How does an antibody grip a surface that is greasy in one place and charged right next door? The site here, on a type II toxin-antitoxin system HicA family toxin from Hymenobacter, sets hydrophobic helix faces beside loops rich in acidic side chains. A binder has to cover the first without burying unpartnered charges from the second.

Target sequence: MSQRQKFLAQLLAARNASTLSFLTLCSLLRAMGFAERVRGSHHIYTKEGVEEIINLQPAPGGTVKPYQAKQVREILIRYQLTDHGQDDPES

Starting antibody Fv: VH: EVQLVESGGGLVQPGGSLRLSCAASGFTLGLNMIHWVRQAPGKGLEWVASIFAIVDSTSYADSVKGRFTISADTSKNTAYLQMNSLRAEDTAVYYCARIRILSFRYWGQGTLVTVSS VL: DIQMTQSPSSLSASVGDRVTITCRASQSISSLLAWYQQKPGKAPKLLIYSASYLQSGVPSRFSGSRSGTDFTLTISSLQPEDFATYYCQQFYSSTATFGQGTKVEIK

In silico complex, binder last:
């Protein structure tokens, strides 16, 4: 598994996300095709076909806030966005 | 390239058993929800079962609960459908499919199961 | 389970016709509906996801829309390759369900 796939597996399997890197999660969401908009400390993510908007802020130490990691996990599971965005090759 | 290849279909008598395989390539099966969808001859599509191995989750249609078991071997990147107590109404082409954004984006070619005396 | 009632069951049309197919959900499913095309002997092909988003590689003559629990697939100008069976599908709940299908035939 790639480092990105290992991070995704950790996110999907994790019951507590207090050790997850904020910047790595942001990179994962971009790789999954989420559009990023940065407003102050807020990183806002949207994607066609996904009704929810993901709004992240780093916790102290550059980690993901546990509440936000849980929200991201639930959205990725619900929409089955459970690998990075390499699975849409039609262009 | 994402591919799903079903195998194991054939002719079986009512009350018999069959095991279908879905070999995945181009993605990590254990990180994705894998589904079986069937289609009886001349009929519509029917969702049958799903597995999401990383979160240890399975689901079944009511029509197959207690008779069918979905499983995965992540080391072989393969999903399975164990079909027991087969009935004539289980006769169908069985597709393995992968969902993306709540839609079946990737499908295998299908494998035919015929339940007949 | 969420039932998907699709209409019509079949239709006959000519090349160039505007074709509409509807699907009604038995309860709210938000916009979480997909449309598929299937030709004989082939696996289904995804056309539309999330009610209105065109899957990459699908011709722009296909479109989808939602009004409450009513969903519509429209083919603006029917082409010879569009004669097929069409299905709607939801996965709002923990189980996926399909409409019964609409066969589009040459007149």
């Amino acid at each position: 598994m790639s480092q990105r796939q290992k991070f995704l597996a950790q996110l999907l399997a994790a019951r507590n996300a207090s050790t997850l890197s904020f910047l790595t999660l942001c990179s994962l969401l971009r790789a999954m095709g989420f559009a990023e908009r940065v407003r102050g400390s807020h990183h806002i993510y949207t994607k066609e076909g996904v009704e929810e908007i993901i709004n992240l802020q780093p916790a102290p130490g550059g980690t993901v806030k546990p509440y936000q990691a849980k929200q991201v996990r639930e959205i990725l599971i619900r929409y089955q966005l459970t690998d990075h965005g390499q699975d849409d090759p039609e262009s | 390239e994402v591919q799903l290849v079903e195998s194991g279909g054939g002719l079986v008598q009512p009350g018999g058993s069959l095991r279908l395989s879905c070999a995945a390539s181009g993605f990590t099966l254990g990180l994705n929800m894998i589904h079986w969808v069937r289609q009886a001859p001349g009929k519509g599509l029917e969702w049958v079962a799903s597995i999401f191995a990383i979160v240890d989750s399975t689901s079944y249609a009511d029509s197959v609960k207690g008779r069918f078991t979905i499983s995965a071997d992540t080391s072989k990147n393969t999903a399975y459908l164990q079909m027991n107590s087969l009935r004539a109404e289980d006769t169908a082409v069985y597709y393995c499919a992968r969902i993306r954004i709540l839609s079946f984006r990737y499908w295998g070619q299908g494998t035919l199961v015929t339940v007949s005396s | 389970d969420i039932q998907m009632t699709q209409s019509p069951s079949s239709l006959s049309a000519s090349v160039g016709d505007r074709v509409t197919i509807t699907c009604r959900a038995s309860q709210s499913i938000s916009s979480l509906l997909a449309w598929y095309q299937q030709k004989p002997g082939k696996a289904p092909k995804l056309l539309i996801y999330s009610a209105s988003y065109l899957q990459s590689g699908v011709p722009s003559r296909f479109s989808g829309s939602r009004s409450g629990t009513d969903f519509t697939l429209t083919i603006s100008s029917l082409q010879p390759e569009d004669f097929a069976t069409y299905y709607c599908q939801q996965f709002y709940s923990s189980t996926a369900t399909f409409g019964q299908g609409t066969k589009v035939e040459i007149k």

HC and LC denote the binder's heavy and light chains, and each chain is numbered sequentially. All structures and binding effects here are a model's predictions, not measurements. In each round, a script makes replacements in the parent sequence, the best design so far.

## Round 1: HC R98K, LC S50Y

HC Arg98 forms salt bridges with the target's Asp83 and Asp87, while LC Ser50 sits against target Gly49 and hydrogen bonds to its backbone. In the model, these replacements render the binder far less sticky. No reliable pose emerges. Tyrosine may be too bulky for serine's spot, but either change could be responsible.

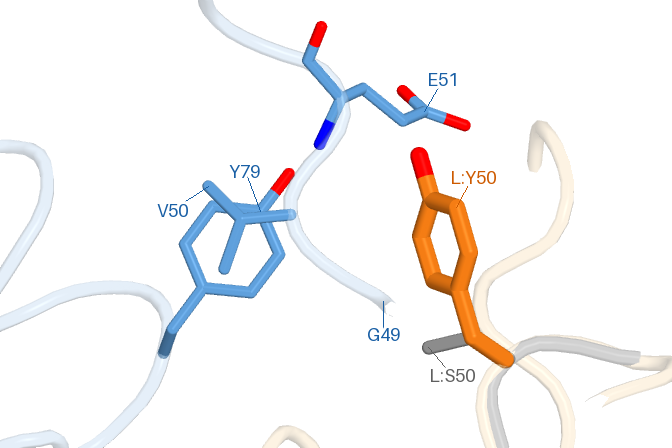
LC S50Y near target Gly49 and Glu51, with the variant overlaid on the parent's pose (old side chain gray, new orange, target residues blue). The close-ups each come from a single predicted structure, whose polar contacts are dashed; the text follows the consensus of the predictions, so the two can differ.

## Round 2: HC F52I, HC R105E

HC Phe52 rests on target Ile77 and Thr82, and HC Arg105 pairs with target Glu90. The replacements leave a much weaker predicted binder. The pose moves, Ile52 keeps only Ile77, and Glu105 finds no lasting partner. Both the lost ring and the reversed charge near an acidic tail plausibly hurt.

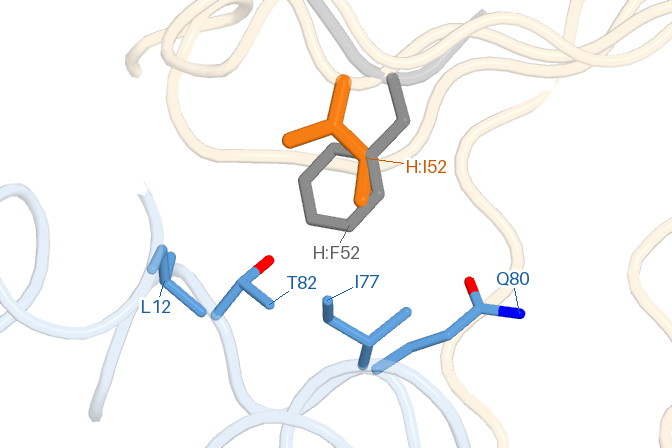
HC F52I beside target Leu12, Ile77, Gln80 and Thr82.

## Round 3: HC T28V, LC L32I

HC Thr28 hydrogen bonds to target Gln5, and LC Leu32 grazes target Glu51, Arg78 and Tyr79. This variant is predicted to bind better and becomes the parent sequence. Val28 lies against target Met1, while Ile32 just brushes Arg78. The hydrophobic contact may be worth more than the hydrogen bond, though other contacts rearrange too.

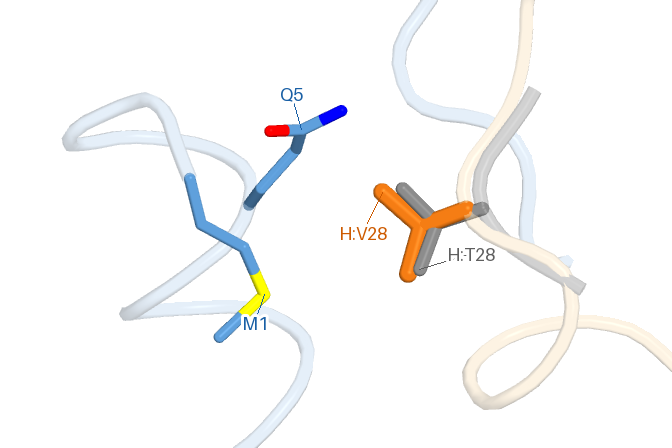
HC T28V with target Met1 and Gln5.

## Round 4: HC F52Y, HC R98K

HC Phe52 still touches target Ile77 and Thr82, and HC Arg98 pairs with target Asp87. Edited this way, the binder is expected to bind about as strongly, so the parent sequence stays. Tyr52 contacts Ile77 and Gln80, and Lys98 pairs with Asp83. Keeping a ring and a positive charge seems sufficient, which casts suspicion on LC S50Y in round 1.

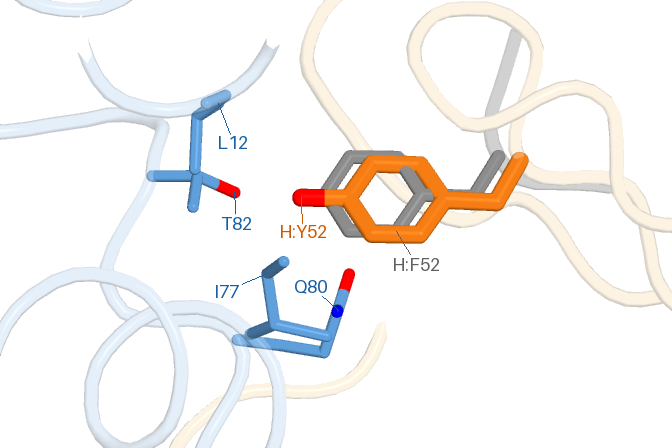
HC F52Y among target Leu12, Ile77, Gln80 and Thr82.

## Round 5: HC F52Y, HC R100N

HC Phe52 contacts target Ile77 and Thr82. HC Arg100 touches target Leu81, Asp83 and the Met32 backbone, but also lies near positively charged Lys47. Predicted affinity comes out higher, and both replacements carry forward. Tyr52 bridges target Leu12 and Ile77, while Asn100 hydrogen bonds to the Thr82 backbone. Relief of charge repulsion may help, although neither change is tested alone.

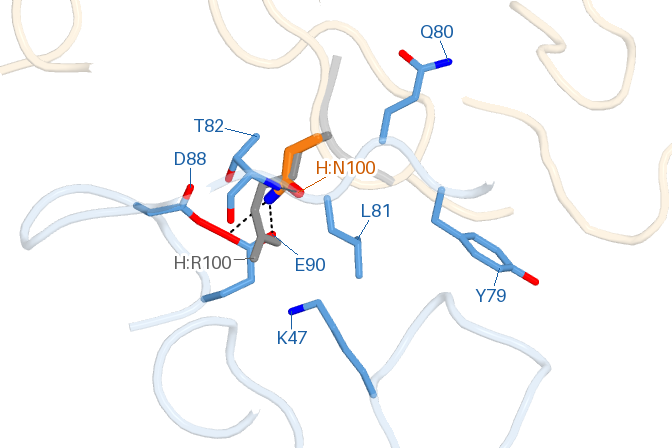
HC R100N near target Lys47, Leu81 and Thr82.

## Round 6: HC V55F, HC I99Y

HC Val55 leans on target Leu12, and HC Ile99 on target Gln80. The model flags this pair as probably far looser than the parent sequence. It cannot place the binder with confidence, perhaps because there is no room for one or both rings.

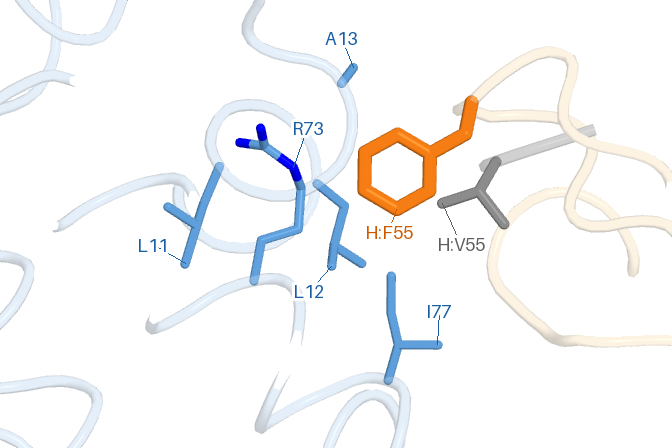
HC V55F near target Leu12, Arg73 and Ile77.

## Round 7: HC Y52D, HC V55K

HC Tyr52 covers target Leu12 and Ile77, with HC Val55 also on Leu12. The replacements make the binder much less sticky in the prediction. Again there is no dependable pose. Charged groups are costly to strip of water, and this greasy patch likely offers little in return.

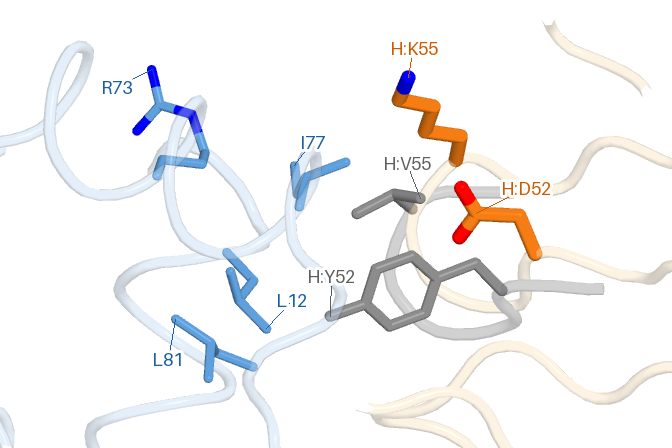
HC Y52D and V55K around target Leu12 and Ile77.

## Round 8: HC N100K, HC Y106H

HC Asn100 holds the target's Thr82 backbone, while HC Tyr106 skims target Asp87 and Asp88. The result is a weaker predicted binder. Lys100 trades Thr82 for Ser91, and His106 hydrogen bonds to Asp88. Together with round 5, this suggests that position 100 prefers a short, neutral side chain to a long, positive one.

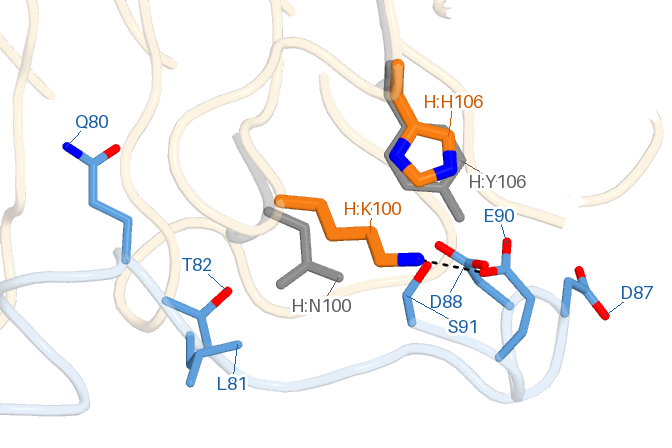
HC N100K and Y106H near target Thr82, Asp88 and Ser91.

## Round 9: HC L102Y, LC S31I

HC Leu102 nestles against target Arg78, Tyr79 and Gln80, with a backbone-to-backbone hydrogen bond to Tyr79. LC Ser31 lightly touches target Glu51. The variant is computed to bind far worse. Both new residues reach toward target Glu48 and Gly49, the pose shifts, and position 102 loses its backbone bond. The added bulk may push the HC loop out of register.

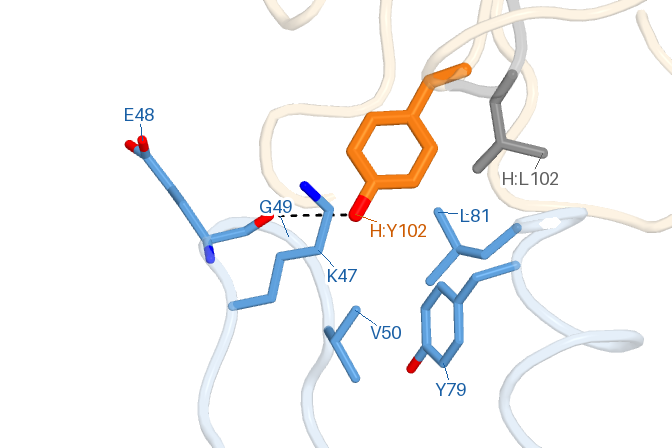
HC L102Y near target Glu48, Gly49 and Tyr79, with the old binder overlaid on the new pose.

## Round 10: HC I54F, HC I101S

HC Ile54 lies on target Ala9, Leu12 and Ala13. HC Ile101 touches target Gly49 and Leu81 and bonds backbone to backbone with Tyr79. With these replacements, the binder should hold on much less strongly, according to the model. Phe54 leaves Leu12 for Met1 while keeping Ala9, and Ser101 makes only glancing contact. Serine probably offers too little hydrophobic surface to seat the loop.

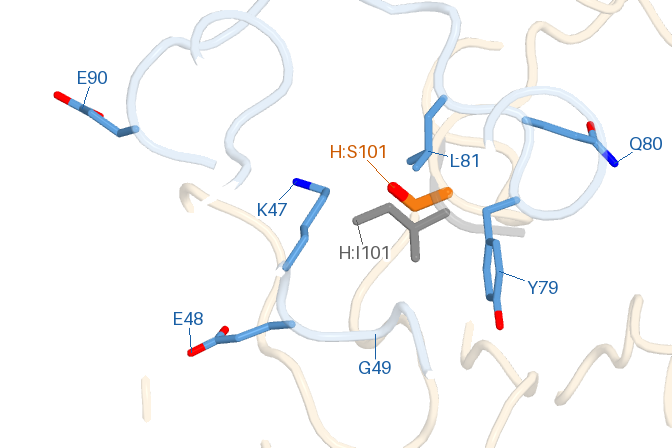
HC I101S near target Gly49, Tyr79 and Leu81.

## Round 11: HC I99V, HC I101V

HC Ile99 rests on target Gln80, while HC Ile101 contacts target Gly49, Tyr79 and Leu81. The pair appears to leave predicted affinity higher, giving a new parent sequence. The valines keep Gln80, Gly49 and the Tyr79 backbone bond, but give up Leu81. The contacts do not explain the gain, though slightly smaller branched residues may fit more comfortably.

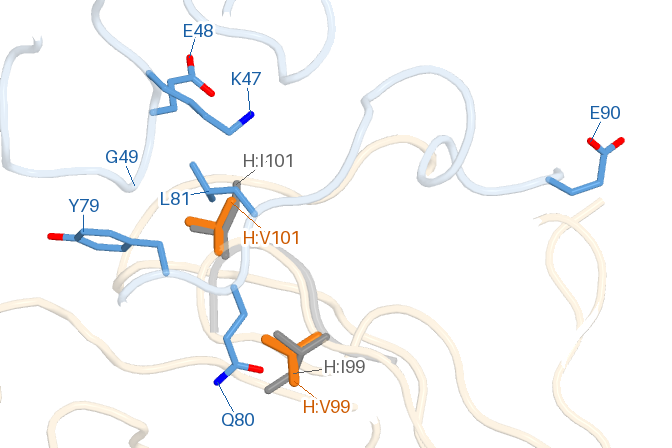
HC I99V and I101V with target Gly49, Tyr79, Gln80 and Leu81.

## Round 12: HC G30Y, HC I54V

HC Gly30 has no stable target contact, and HC Ile54 touches target Ala9 and Leu12. The prediction is about level with the parent sequence, which is retained. Tyr30 only brushes Ala9 and Arg15, while Val54 keeps Leu12, perhaps the contact that matters more.

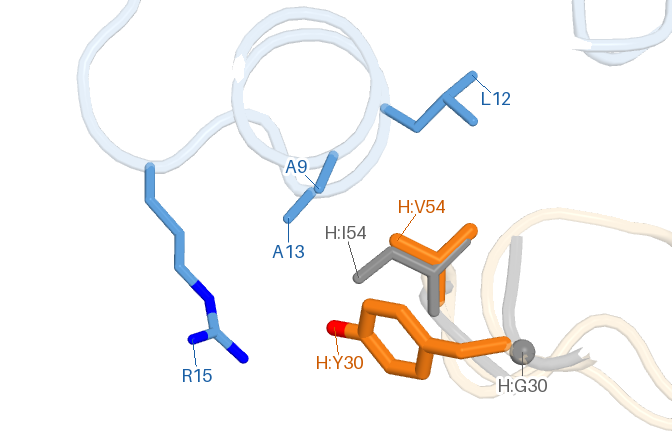
HC G30Y and I54V beside target Ala9, Leu12 and Arg15.

## Round 13: LC Y53L, LC Y92G

LC Tyr53 lies against target Glu48, and LC Tyr92 hydrogen bonds through its backbone to target Arg78. The replacements leave the modelled binder about as sticky as before and are not kept. Leu53 still reaches Glu48, but Gly92 disengages, and LC hydrogen bonds to target Glu48 and Glu51 disappear. These contacts seem to contribute little.

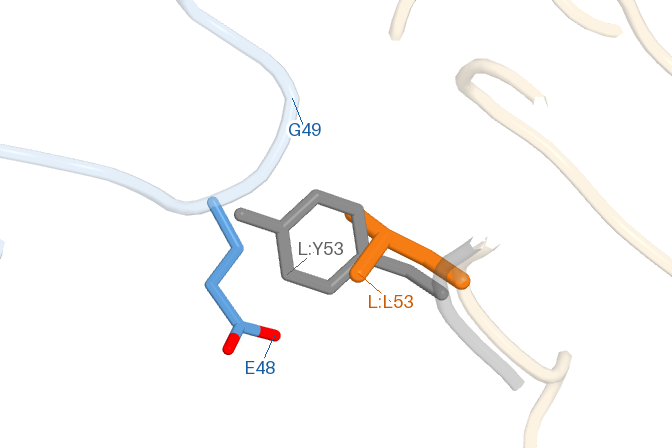
LC Y53L with target Glu48 and Gly49.

## Round 14: HC I54L, HC V101Y

HC Ile54 touches target Ala9 and Leu12, while HC Val101 contacts target Gly49 and the Tyr79 backbone. This pair yields a far weaker predicted binder. Leu54 keeps the same partners, but Tyr101 moves to Lys47 and Leu81. HC residues 101 and 102 lose their Tyr79 backbone bonds, and HC Asn100 leaves target Thr82. The large ring is the likelier cause.

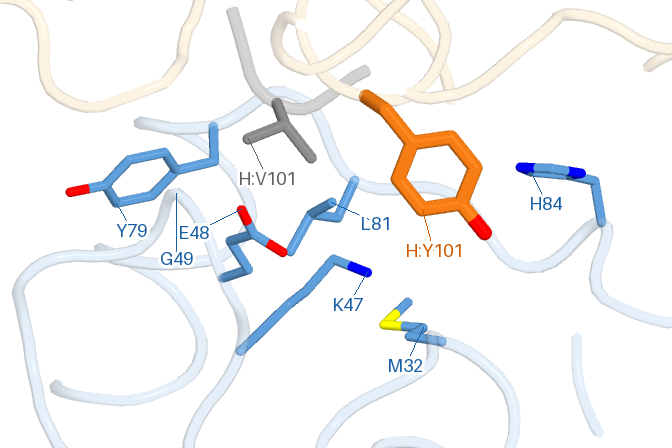
HC V101Y near target Lys47, Tyr79 and Leu81.

## Round 15: HC G26A, HC L102P

HC Gly26 makes no lasting target contact, whereas HC Leu102 engages target Arg78, Tyr79 and Gln80. The variant is expected to bind much worse. Ala26 remains uninvolved, Pro102 keeps only side contact with Tyr79, and HC Asn100 loses target Thr82. Proline has no backbone NH and restricts loop shape, either of which could explain the missing Tyr79 bond.

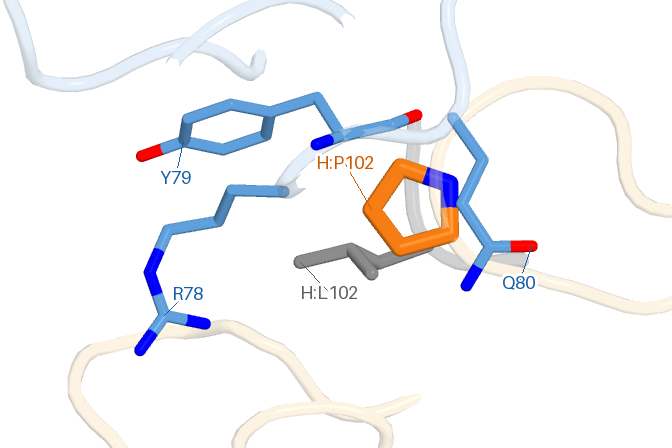
HC L102P against target Arg78, Tyr79 and Gln80.

## Round 16: HC R98H, HC L102D

HC Arg98 touches target Thr82 and pairs with Asp87, and HC Leu102 sits on target Arg78, Tyr79 and Gln80. So edited, the binder is predicted to bind far less strongly. No convincing pose is found. Mostly neutral histidine is a poor salt bridge partner, and aspartate lacks leucine's hydrophobic surface, so both may contribute.

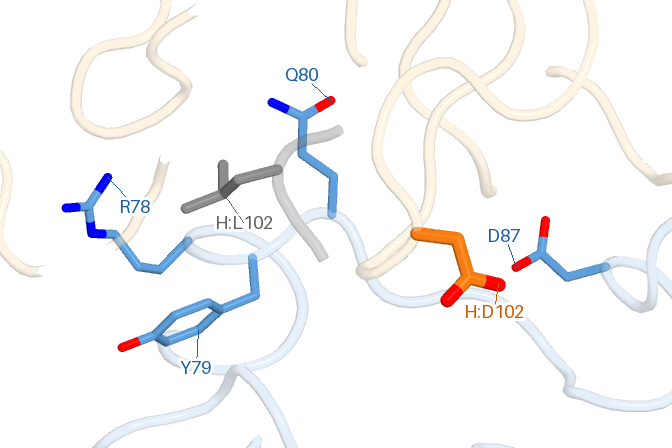
HC L102D near target Arg78, Tyr79 and Gln80, with the variant overlaid on the parent's pose.

## What the target wants

The best design is the round 11 variant, carrying HC T28V, F52Y, I99V, R100N and I101V plus LC L32I. It is predicted to bind far better than the starting antibody, with a confidently modelled interface.

Final sequence: VH: EVQLVESGGGLVQPGGSLRLSCAASGFVLGLNMIHWVRQAPGKGLEWVASIYAIVDSTSYADSVKGRFTISADTSKNTAYLQMNSLRAEDTAVYYCARVNVLSFRYWGQGTLVTVSS VL: DIQMTQSPSSLSASVGDRVTITCRASQSISSILAWYQQKPGKAPKLLIYSASYLQSGVPSRFSGSRSGTDFTLTISSLQPEDFATYYCQQFYSSTATFGQGTKVEIK

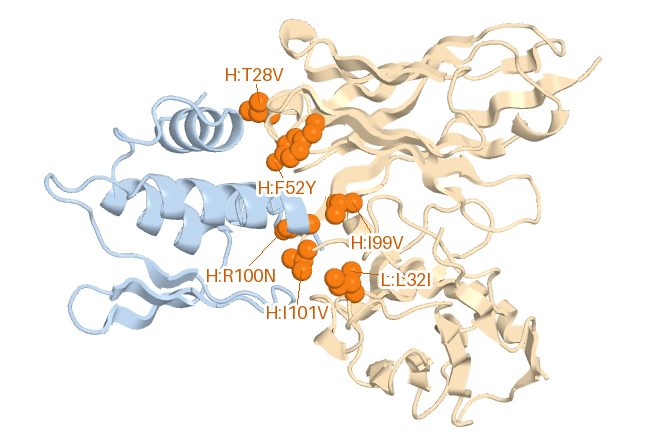
The final complex, with the target pale blue, the binder pale orange and side chains that differ from the start as orange spheres.

Because replacements come in pairs, preferences at single positions are inferences. The predictions favor an interface carried by the third HC loop, with residues 101 and 102 bonded to the backbone of target Tyr79. That loop does best with compact valines at 99 and 101, leucine at 102, and a neutral asparagine at 100 that hydrogen bonds to target Thr82 and Asp87. Position 98 suits arginine or lysine, facing the target's aspartates.

On the helices, the predictions favor an aromatic ring at HC 52 over target Ile77, modest aliphatic residues at HC 54 and 55 against target Leu12, and valine at HC 28 beside target Met1. LC 53 and 92 look more forgiving.

The changes to avoid, by the same predictions, are charges on the Leu12 and Ile77 patch, a positive residue at HC 100, and large rings at HC 55, 99, 101 or 102 or at LC 50. Serine at HC 101 and proline or aspartate at HC 102 also appear only in poorly faring designs, so the safest course is to preserve the loop's fit against Tyr79.